# Nanobody design against a bacterial riboflavin kinase

The target is a bacterial riboflavin kinase: MQTVTGIITPHRGRGTRLGVPTINLPAPADIPDGVYAGYVQHQSNRYPAAVFVGAAITFGEQDRQIEAHIIDQTITLTGAVTIDLIKCIRPNQRFPNSEQLQQQMQSDIRVIKQCLQELSQNN

The starting nanobody, numbered sequentially along its chain: EVQLVESGGGQVETGGSLRLSCQASGSLFILYAMAWFRQRPGKEREFVATIIPISDVTTYGSSVKGRFTISRDNAKSTVYLQMNSLKPEDTAVYYCYAERRSDESWGQGTQVTVSS

Predicted complex (target, then binder):
Amino acid sequence: MQTVTGIITPHRGRGTRLGVPTINLPAPADIPDGVYAGYVQHQSNRYPAAVFVGAAITFGEQDRQIEAHIIDQTITLTGAVTIDLIKCIRPNQRFPNSEQLQQQMQSDIRVIKQCLQELSQNN
Amino acid sequence: EVQLVESGGGQVETGGSLRLSCQASGSLFILYAMAWFRQRPGKEREFVATIIPISDVTTYGSSVKGRFTISRDNAKSTVYLQMNSLKPEDTAVYYCYAERRSDESWGQGTQVTVSS
Repeated sequence: MQTVTGIITPHRGRGTRLGVPTINLPAPADIPDGVYAGYVQHQSNRYPAAVFVGAAITFGEQDRQIEAHIIDQTITLTGAVTIDLIKCIRPNQRFPNSEQLQQQMQSDIRVIKQCLQELSQNN
Repeated sequence: EVQLVESGGGQVETGGSLRLSCQASGSLFILYAMAWFRQRPGKEREFVATIIPISDVTTYGSSVKGRFTISRDNAKSTVYLQMNSLKPEDTAVYYCYAERRSDESWGQGTQVTVSS
């Protein structure tokens, strides 16, 4: 199990527009790119999450990022968080087009949800 | 970046229905939170509905809850707003909105007019 700690700051001047339960942090060099089942820890709470590690390509930006999506909740977190990477579902792959990438990601999300559901049942 | 194009607006009588569509272009649509906002005459833009990525949990503004339904089709990179039981106060320009990390995108808006 690998862990990543970071600080989430509120987006200044906009407030919480959508209340989206996602966390974005720079990815440490020692964490392999891939799609992970994991958890987000905040204060005394632990939330199941889908975690994506890899390069974020926007205009002029190619830094590696961790993008964690808290599952089945609309809570917005600020302050210190810890992301637990429980299981790598797959490494990142190249796809010929956006449609095939999104189809694979839909499958990844199903596998992640099943993995985390099984883990919660065995605890 | 994602570019958004709305369609499906128009004029409808009180009690009627409309379905708005928003086509997104760009990659990784599945990771974007998608939402609808509206701007009623003389008012600031206000939240209507959102659907978050991955879990697809939805949230609605209080004035539309129970009447409007947001949904998404990730294979078509499209988000929808089904508007039922429309009232004159629903008359507005409706905007599609997408958010991921620091990226925000707005559509150009589509007019919905509900007549008495």

All structures and binding effects here are computed predictions, with no experimental measurement behind them.

1. We begin with V57I+E104M, which is predicted to strengthen binding. In CDR2, Val57 rests on the target's Asp72 and Thr74, and the slightly larger isoleucine reaches Gln73 as well. In CDR3, Glu104 gives up a salt bridge to the target's Arg14 for a methionine that only grazes that loop, and framework Phe47 leaves the target's Leu18. The extra packing may outweigh these losses, though we cannot separate the two substitutions. This design becomes the current lead.

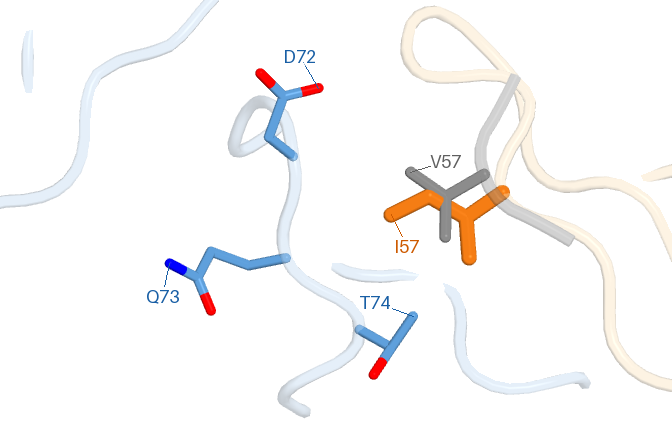
V57I beside target Asp72, Gln73 and Thr74, with the old side chain gray, the new one orange and target residues blue. Only one of the repeated predictions is pictured each time, with dashes for its possible hydrogen bonds; a bond that most other predictions lack is treated as absent in the text.

2. I52E+R101K is far inferior by the score. In CDR2, Ile52 lies against the target's Pro21. Glutamate keeps that contact, adds Val20 and hydrogen-bonds to Thr74, but placing a charge beside nonpolar residues may be costly. In CDR3, lysine keeps Arg101's salt bridge to the target's Glu67 and adds one to Glu61, while losing the hydrogen bond to Asn24 and the packing on Gln65. The binder's Ser55 also loses its hydrogen bond. New polar contacts are evidently not enough, and we keep the current lead.

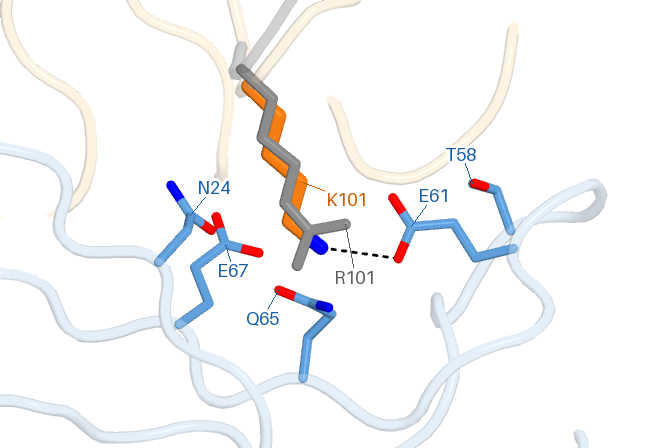
R101K with target Asn24, Glu61, Gln65 and Glu67.

3. With F29Y+S55T, binding is predicted to weaken sharply, and the pair is dropped. In the current lead, Phe29 of CDR1 only brushes the target's Gln102, while Ser55 of CDR2 hydrogen-bonds to the backbone of the target's Asp72. Both substitutions look mild, adding a hydroxyl and a methyl respectively. Yet the variant cannot be placed reliably on the target, so we have no new contacts to explain the result.

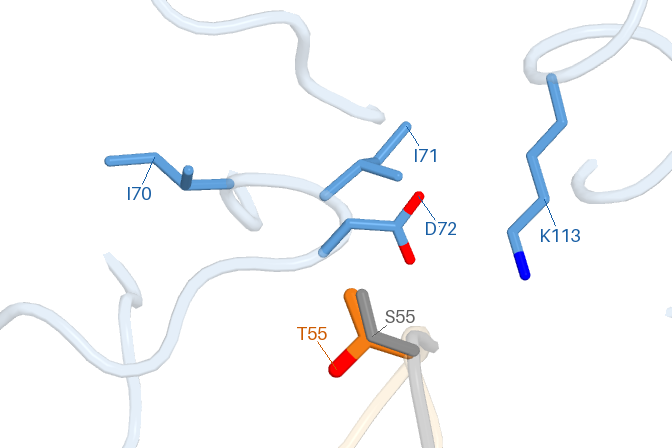
S55T laid onto the earlier design's pose, near target Ile71, Asp72 and Lys113.

4. Next comes L28M+R100A, which is much inferior to the current lead by the score. Leu28 in CDR1 packs against the target's Ile57 and Met105, and Arg100 in CDR3 forms a salt bridge with the target's Glu67. Methionine stays hydrophobic, whereas alanine cannot pair with a charge. That makes the arginine the likelier loss, but the variant's pose is too uncertain to check.

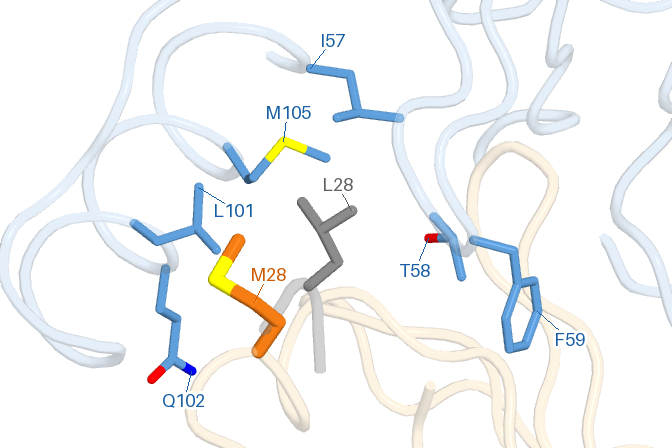
L28M among target Ile57, Leu101, Gln102 and Met105.

5. I54V+Y97N is predicted to weaken binding and is set aside. In CDR2, the shorter Val54 still meets the target's His69 and Ile109, but loses Phe52 and a backbone hydrogen bond to Lys113. In CDR3, Asn97 trades tyrosine's packing on the target's Leu18 for a hydrogen bond to Arg17. Framework Phe37 and CDR1's Ala35 lose Leu18 too, and the binder's Arg101 loses its bond to the target's Asn24. Uncovering the hydrophobic Leu18 is a plausible cost.

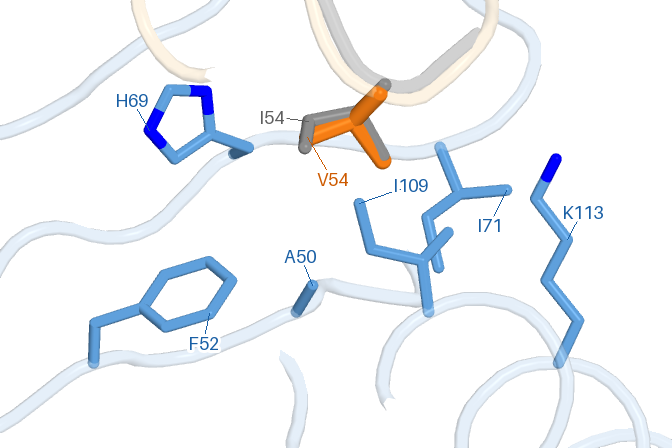
I54V with target Phe52, His69, Ile109 and Lys113.

6. L28Y+I54V is superior by the score and becomes the current lead. The binder's Val54 gives up the same contacts as before, so valine is tolerable here, which points toward Y97N as the trouble in step 5. In CDR1, Tyr28 keeps leucine's contact with the target's Met105 and exchanges the target's Ile57 for Leu101. A broad aromatic ring may suit these two nonpolar helix residues, although its effect is not isolated.

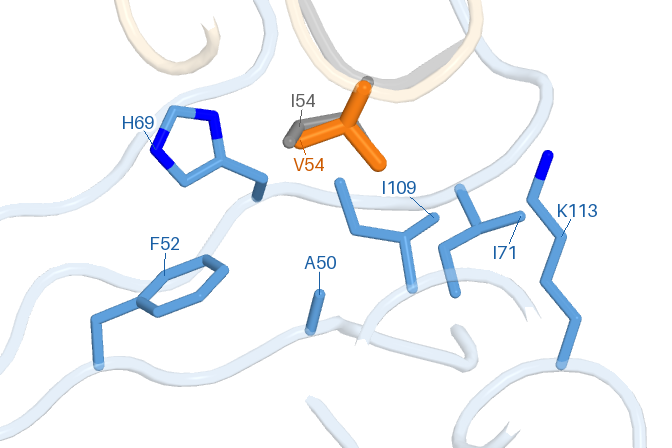
I54V beside target Phe52, His69 and Ile109.

7. For F29Q+I57L, the prediction is much weaker binding. The binder's Leu57 touches the same target residues as isoleucine, and Gln29 gains a backbone hydrogen bond to the target's Ser98. But the whole pose moves. The binder's Tyr28 and Ile30 lose the target's Met105, and Ile30 loses its backbone bond to Gln102. New packing of Ile30 and Leu31 on the target's Leu101, and of Phe47 on Leu18, apparently cannot compensate. The current lead stands.

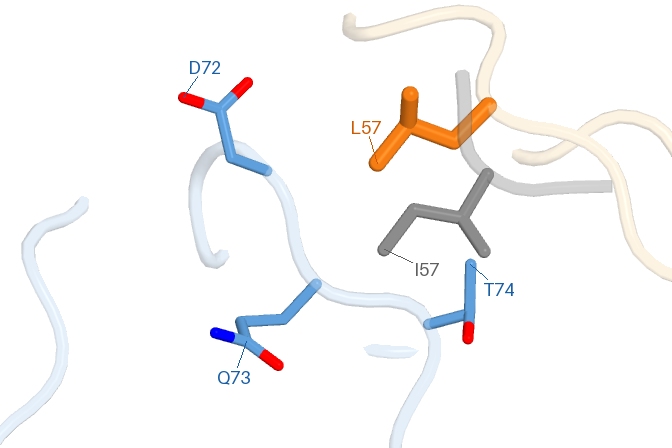
I57L against target Asp72, Gln73 and Thr74.

8. S27T+Y28K, both in CDR1, is inferior by the score and is not kept. Threonine, like serine, only skims the target's Leu101 and Gln102. The clearer change is at position 28, where tyrosine's packing on the target's Leu101 and Met105 dwindles to a faint touch. A flexible, charged lysine is probably a poor cover for that nonpolar patch, even though the binder's Phe29 gains a backbone hydrogen bond to the target's Gln102.

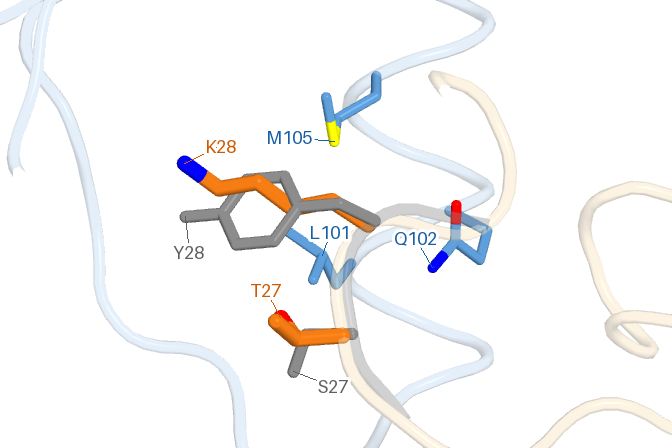
Y28K and S27T near target Leu101, Gln102 and Met105.

9. I30V+M104E is predicted to weaken binding greatly. Ile30 in CDR1 lies along a target helix, touching Gln102, Met105, Gln106 and Ile109. Valine preserves the backbone hydrogen bond to Gln102 but no longer packs against either glutamine. Meanwhile, the restored Glu104 hydrogen-bonds to the target's Thr16, replacing methionine's packing on Arg17 without recovering its original salt bridge. Either loss of packing could matter, and both substitutions are discarded.

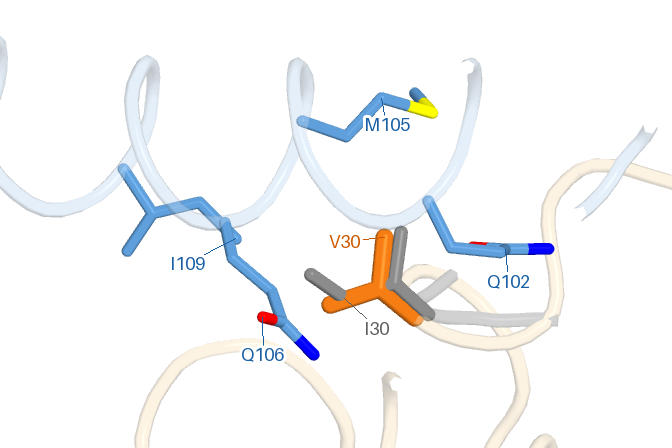
I30V facing target Gln102, Met105, Gln106 and Ile109.

10. By the score, I30L+P53T is far inferior to the current lead, and no dependable pose emerges. Leucine matches the size of the binder's Ile30 but branches differently, which may spoil the fit along the helix. Pro53 rests on the target's His69 and restrains the CDR2 backbone, so threonine could loosen that loop. Both explanations are inferences from the current lead's structure.

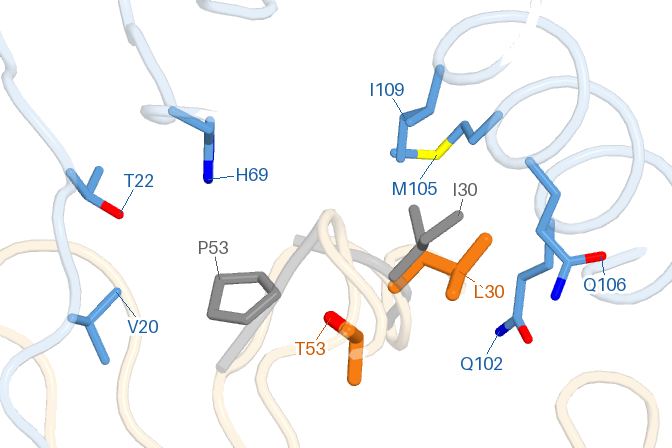
I30L and P53T with target His69, Gln102, Met105 and Ile109.

11. Y28L+V54Y brings a large predicted weakening of binding and is also left behind. It removes the binder's aromatic ring from the target's Leu101 and Met105, and introduces one where Val54 sits against the target's His69 and Ile109. Tyrosine may be too bulky for a site that accepts valine or isoleucine, but the model settles on no trustworthy arrangement.

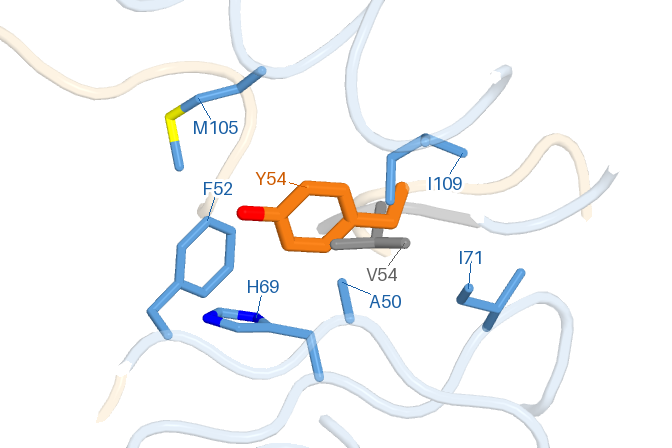
V54Y near target Phe52, His69, Ile71 and Ile109.

12. I52K+V54L, both in CDR2, is heavily inferior by the score. Again the pose is unresolved, and the current lead remains. Like the glutamate in step 2, lysine puts a charge where isoleucine covers the target's Pro21. Leucine at 54 stays hydrophobic but lacks the beta branching of valine and isoleucine. Either could upset this part of the interface.

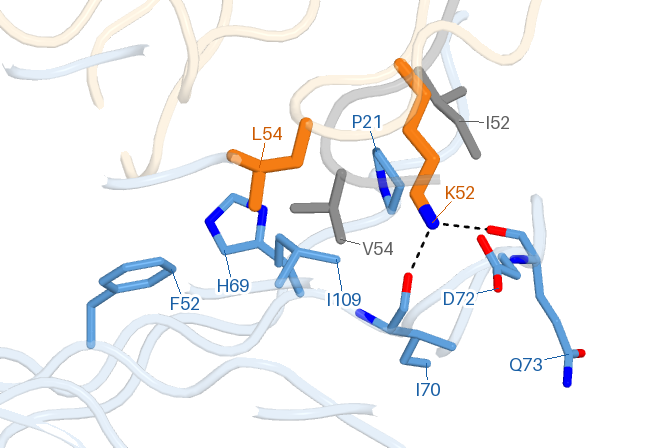
I52K and V54L with target Pro21, Phe52, His69 and Ile109.

13. With G26S+S55R, we predict substantially weaker binding and keep neither substitution. Gly26 in CDR1 scarcely reaches the target's Ser98, whereas the binder's Ser55 bonds to the backbone of the target's Asp72. Arginine might seem a natural partner for an aspartate, but it is much too long to reproduce serine's close approach to the backbone. That reading stays tentative, since the variant has no reliable placement.

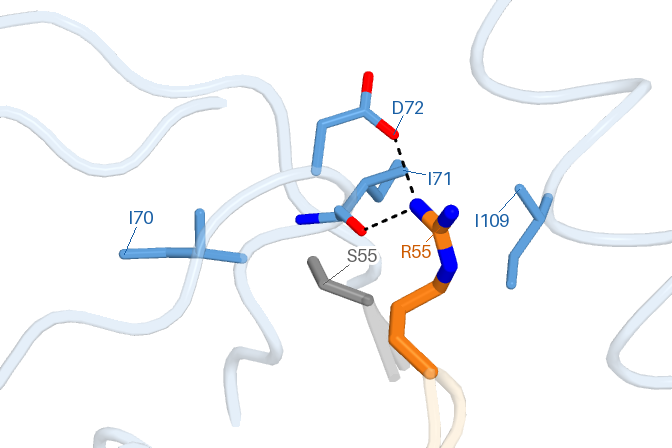
S55R beside target Ile70, Ile71, Asp72 and Ile109.

14. G26K+R101G is predicted to strengthen binding, giving us a new current lead. The binder's Lys26 only brushes the target's Ser98 and Gln102. Gly101 surrenders arginine's salt bridge to the target's Glu67 and its hydrogen bonds to Asn24 and Gln65. The gains appear elsewhere in the binder: Arg100 hydrogen-bonds to the backbone of the target's Ala55, Tyr28 packs on that same alanine, and the Phe29 backbone bonds to the target's Gln102. Glycine may give CDR3 room to settle, though Lys26 could also contribute.

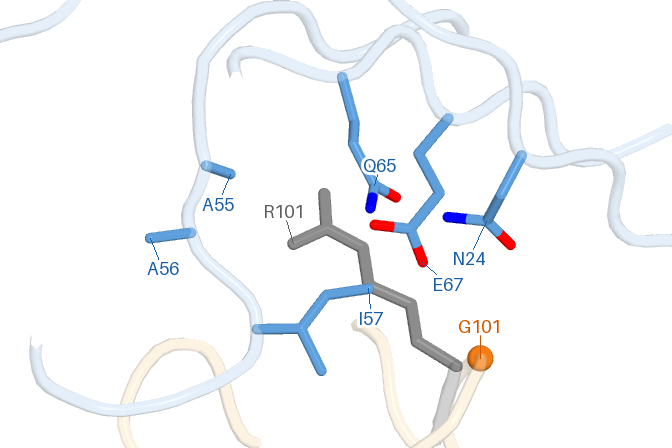
R101G with target Asn24, Ala55, Gln65 and Glu67.

15. S55D+R100V is far inferior by the score and is not carried forward. The binder's Arg100 now pairs with the target's Glu67, packs on the target's Ile57 and hydrogen-bonds to the backbone of Ala55 and Ala56. A valine side chain can supply none of those polar interactions. Aspartate at binder position 55, in turn, would bring a negative charge close to the target's Asp72. Both are plausible costs, but the variant yields no credible pose.

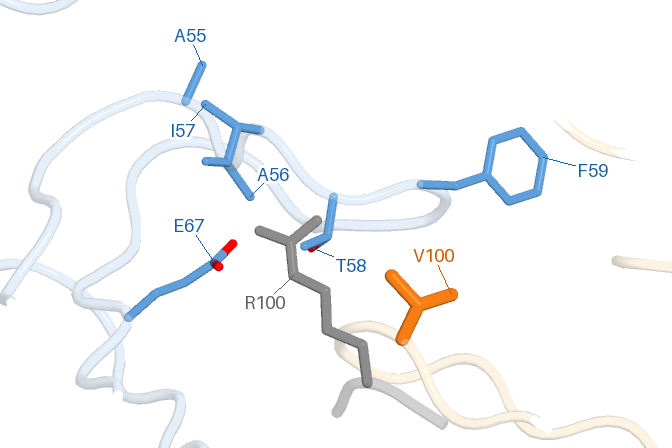
R100V near target Ala55, Ala56, Ile57 and Glu67.

16. Y28L+I57V restores two starting residues and is predicted to weaken binding severely. The binder's Val57 touches the target's Asp72 and Thr74, just as isoleucine now does. Leu28 keeps the target's Leu101 and Met105 but misses Ala55. The binder's Arg100 loses its bonds to the target's Ala55 and Ala56, and framework Trp106 leaves Thr16. New contacts from the binder's Ser77 to Gln102 and Met104 to Gly15 do not make up the difference. Tyr28 may help hold the Ala55 loop against Arg100, and we retain the current lead.

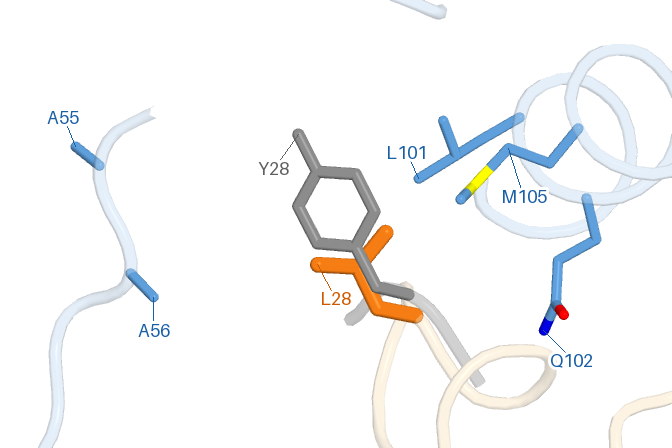
Y28L with target Ala55, Ala56, Leu101 and Met105.

17. V54A+E99V is greatly inferior by the score, with a pose too doubtful to read, so the current lead stays. Alanine would offer less surface to the target's His69 and Ile109 than valine does. In CDR3, Glu99 packs on the target's Arg17 and Leu18, forming a salt bridge with the former and a hydrogen bond to the backbone of the latter. Valine removes the carboxylate, so this pair may loosen two separate anchors.

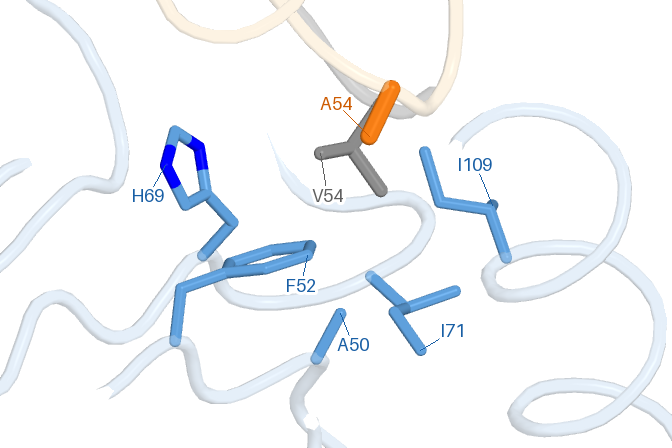
V54A laid onto the earlier design's pose, near target Phe52, His69 and Ile109.

18. For Y28F+I57V, predicted binding is much weaker, and the pair is rejected. The binder's Val57 again keeps isoleucine's contacts. Phe28 covers the target's Leu101 and Met105 but, like leucine, misses Ala55. The binder's Arg100 again loses its bonds to the target's Ala55 and Ala56, and Tyr97 loses one to the backbone of Thr16. This suggests that the reach of tyrosine's hydroxyl matters. However, this step and step 16 share I57V, so we cannot assign the loss to position 28 alone.

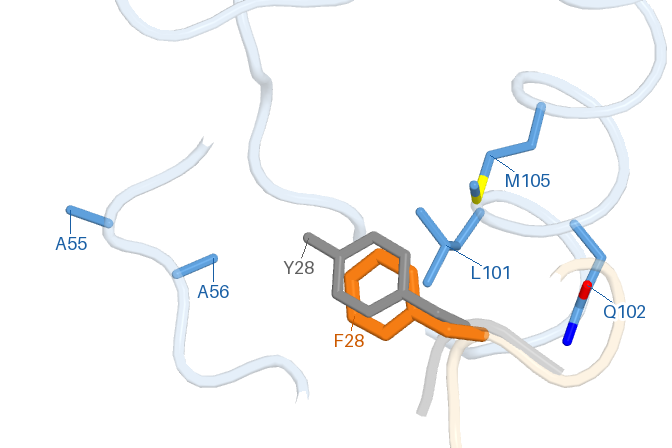
Y28F with target Ala55, Ala56, Leu101 and Met105.

The best design overall comes from step 14 and carries G26K+L28Y+I54V+V57I+R101G+E104M. It is far superior to the start by the score, and its interface is predicted with confidence.

Its sequence is: EVQLVESGGGQVETGGSLRLSCQASKSYFILYAMAWFRQRPGKEREFVATIIPVSDITTYGSSVKGRFTISRDNAKSTVYLQMNSLKPEDTAVYYCYAERGSDMSWGQGTQVTVSS

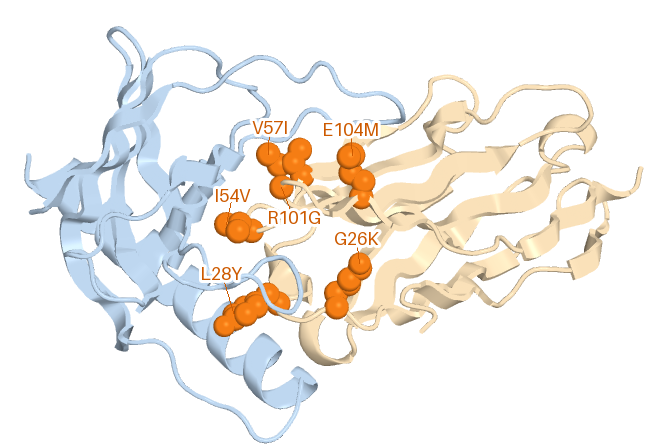
The final complex, with the target pale blue, the binder pale orange and side chains that differ from the start as orange spheres.

So what does this target want? Since substitutions came in pairs, these preferences are inferences. In CDR1, the predictions favor closely fitted packing: Tyr28 spanning the target's Ala55, Leu101 and Met105, Ile30 along the helix from Gln102 to Ile109, and Leu31 against Phe52, His69 and Met105.

In CDR2, they favor nonpolar Ile52 on the target's Pro21, Pro53 on His69, and a beta-branched hydrophobic residue at 54 against His69 and Ile109. The small Ser55 bonds to the target's Asp72 backbone, and Ile57 rests on Asp72 and Thr74.

In CDR3, they favor Tyr97 covering the target's Leu18, helped by the binder's Ala35 and Phe37. Glu99 pairs with the target's Arg17, and Arg100 engages Glu67 and the backbone of Ala55 and Ala56. The starting salt bridges from binder positions 101 and 104 appear dispensable.

The predictions argue against charges at binder positions 28 and 52, larger side chains at 55, an aromatic ring or alanine at 54, and uncharged replacements for Glu99 or Arg100. They also discourage swapping Ile30 or Tyr28 for merely similar residues, or trading nonpolar packing for an extra hydrogen bond.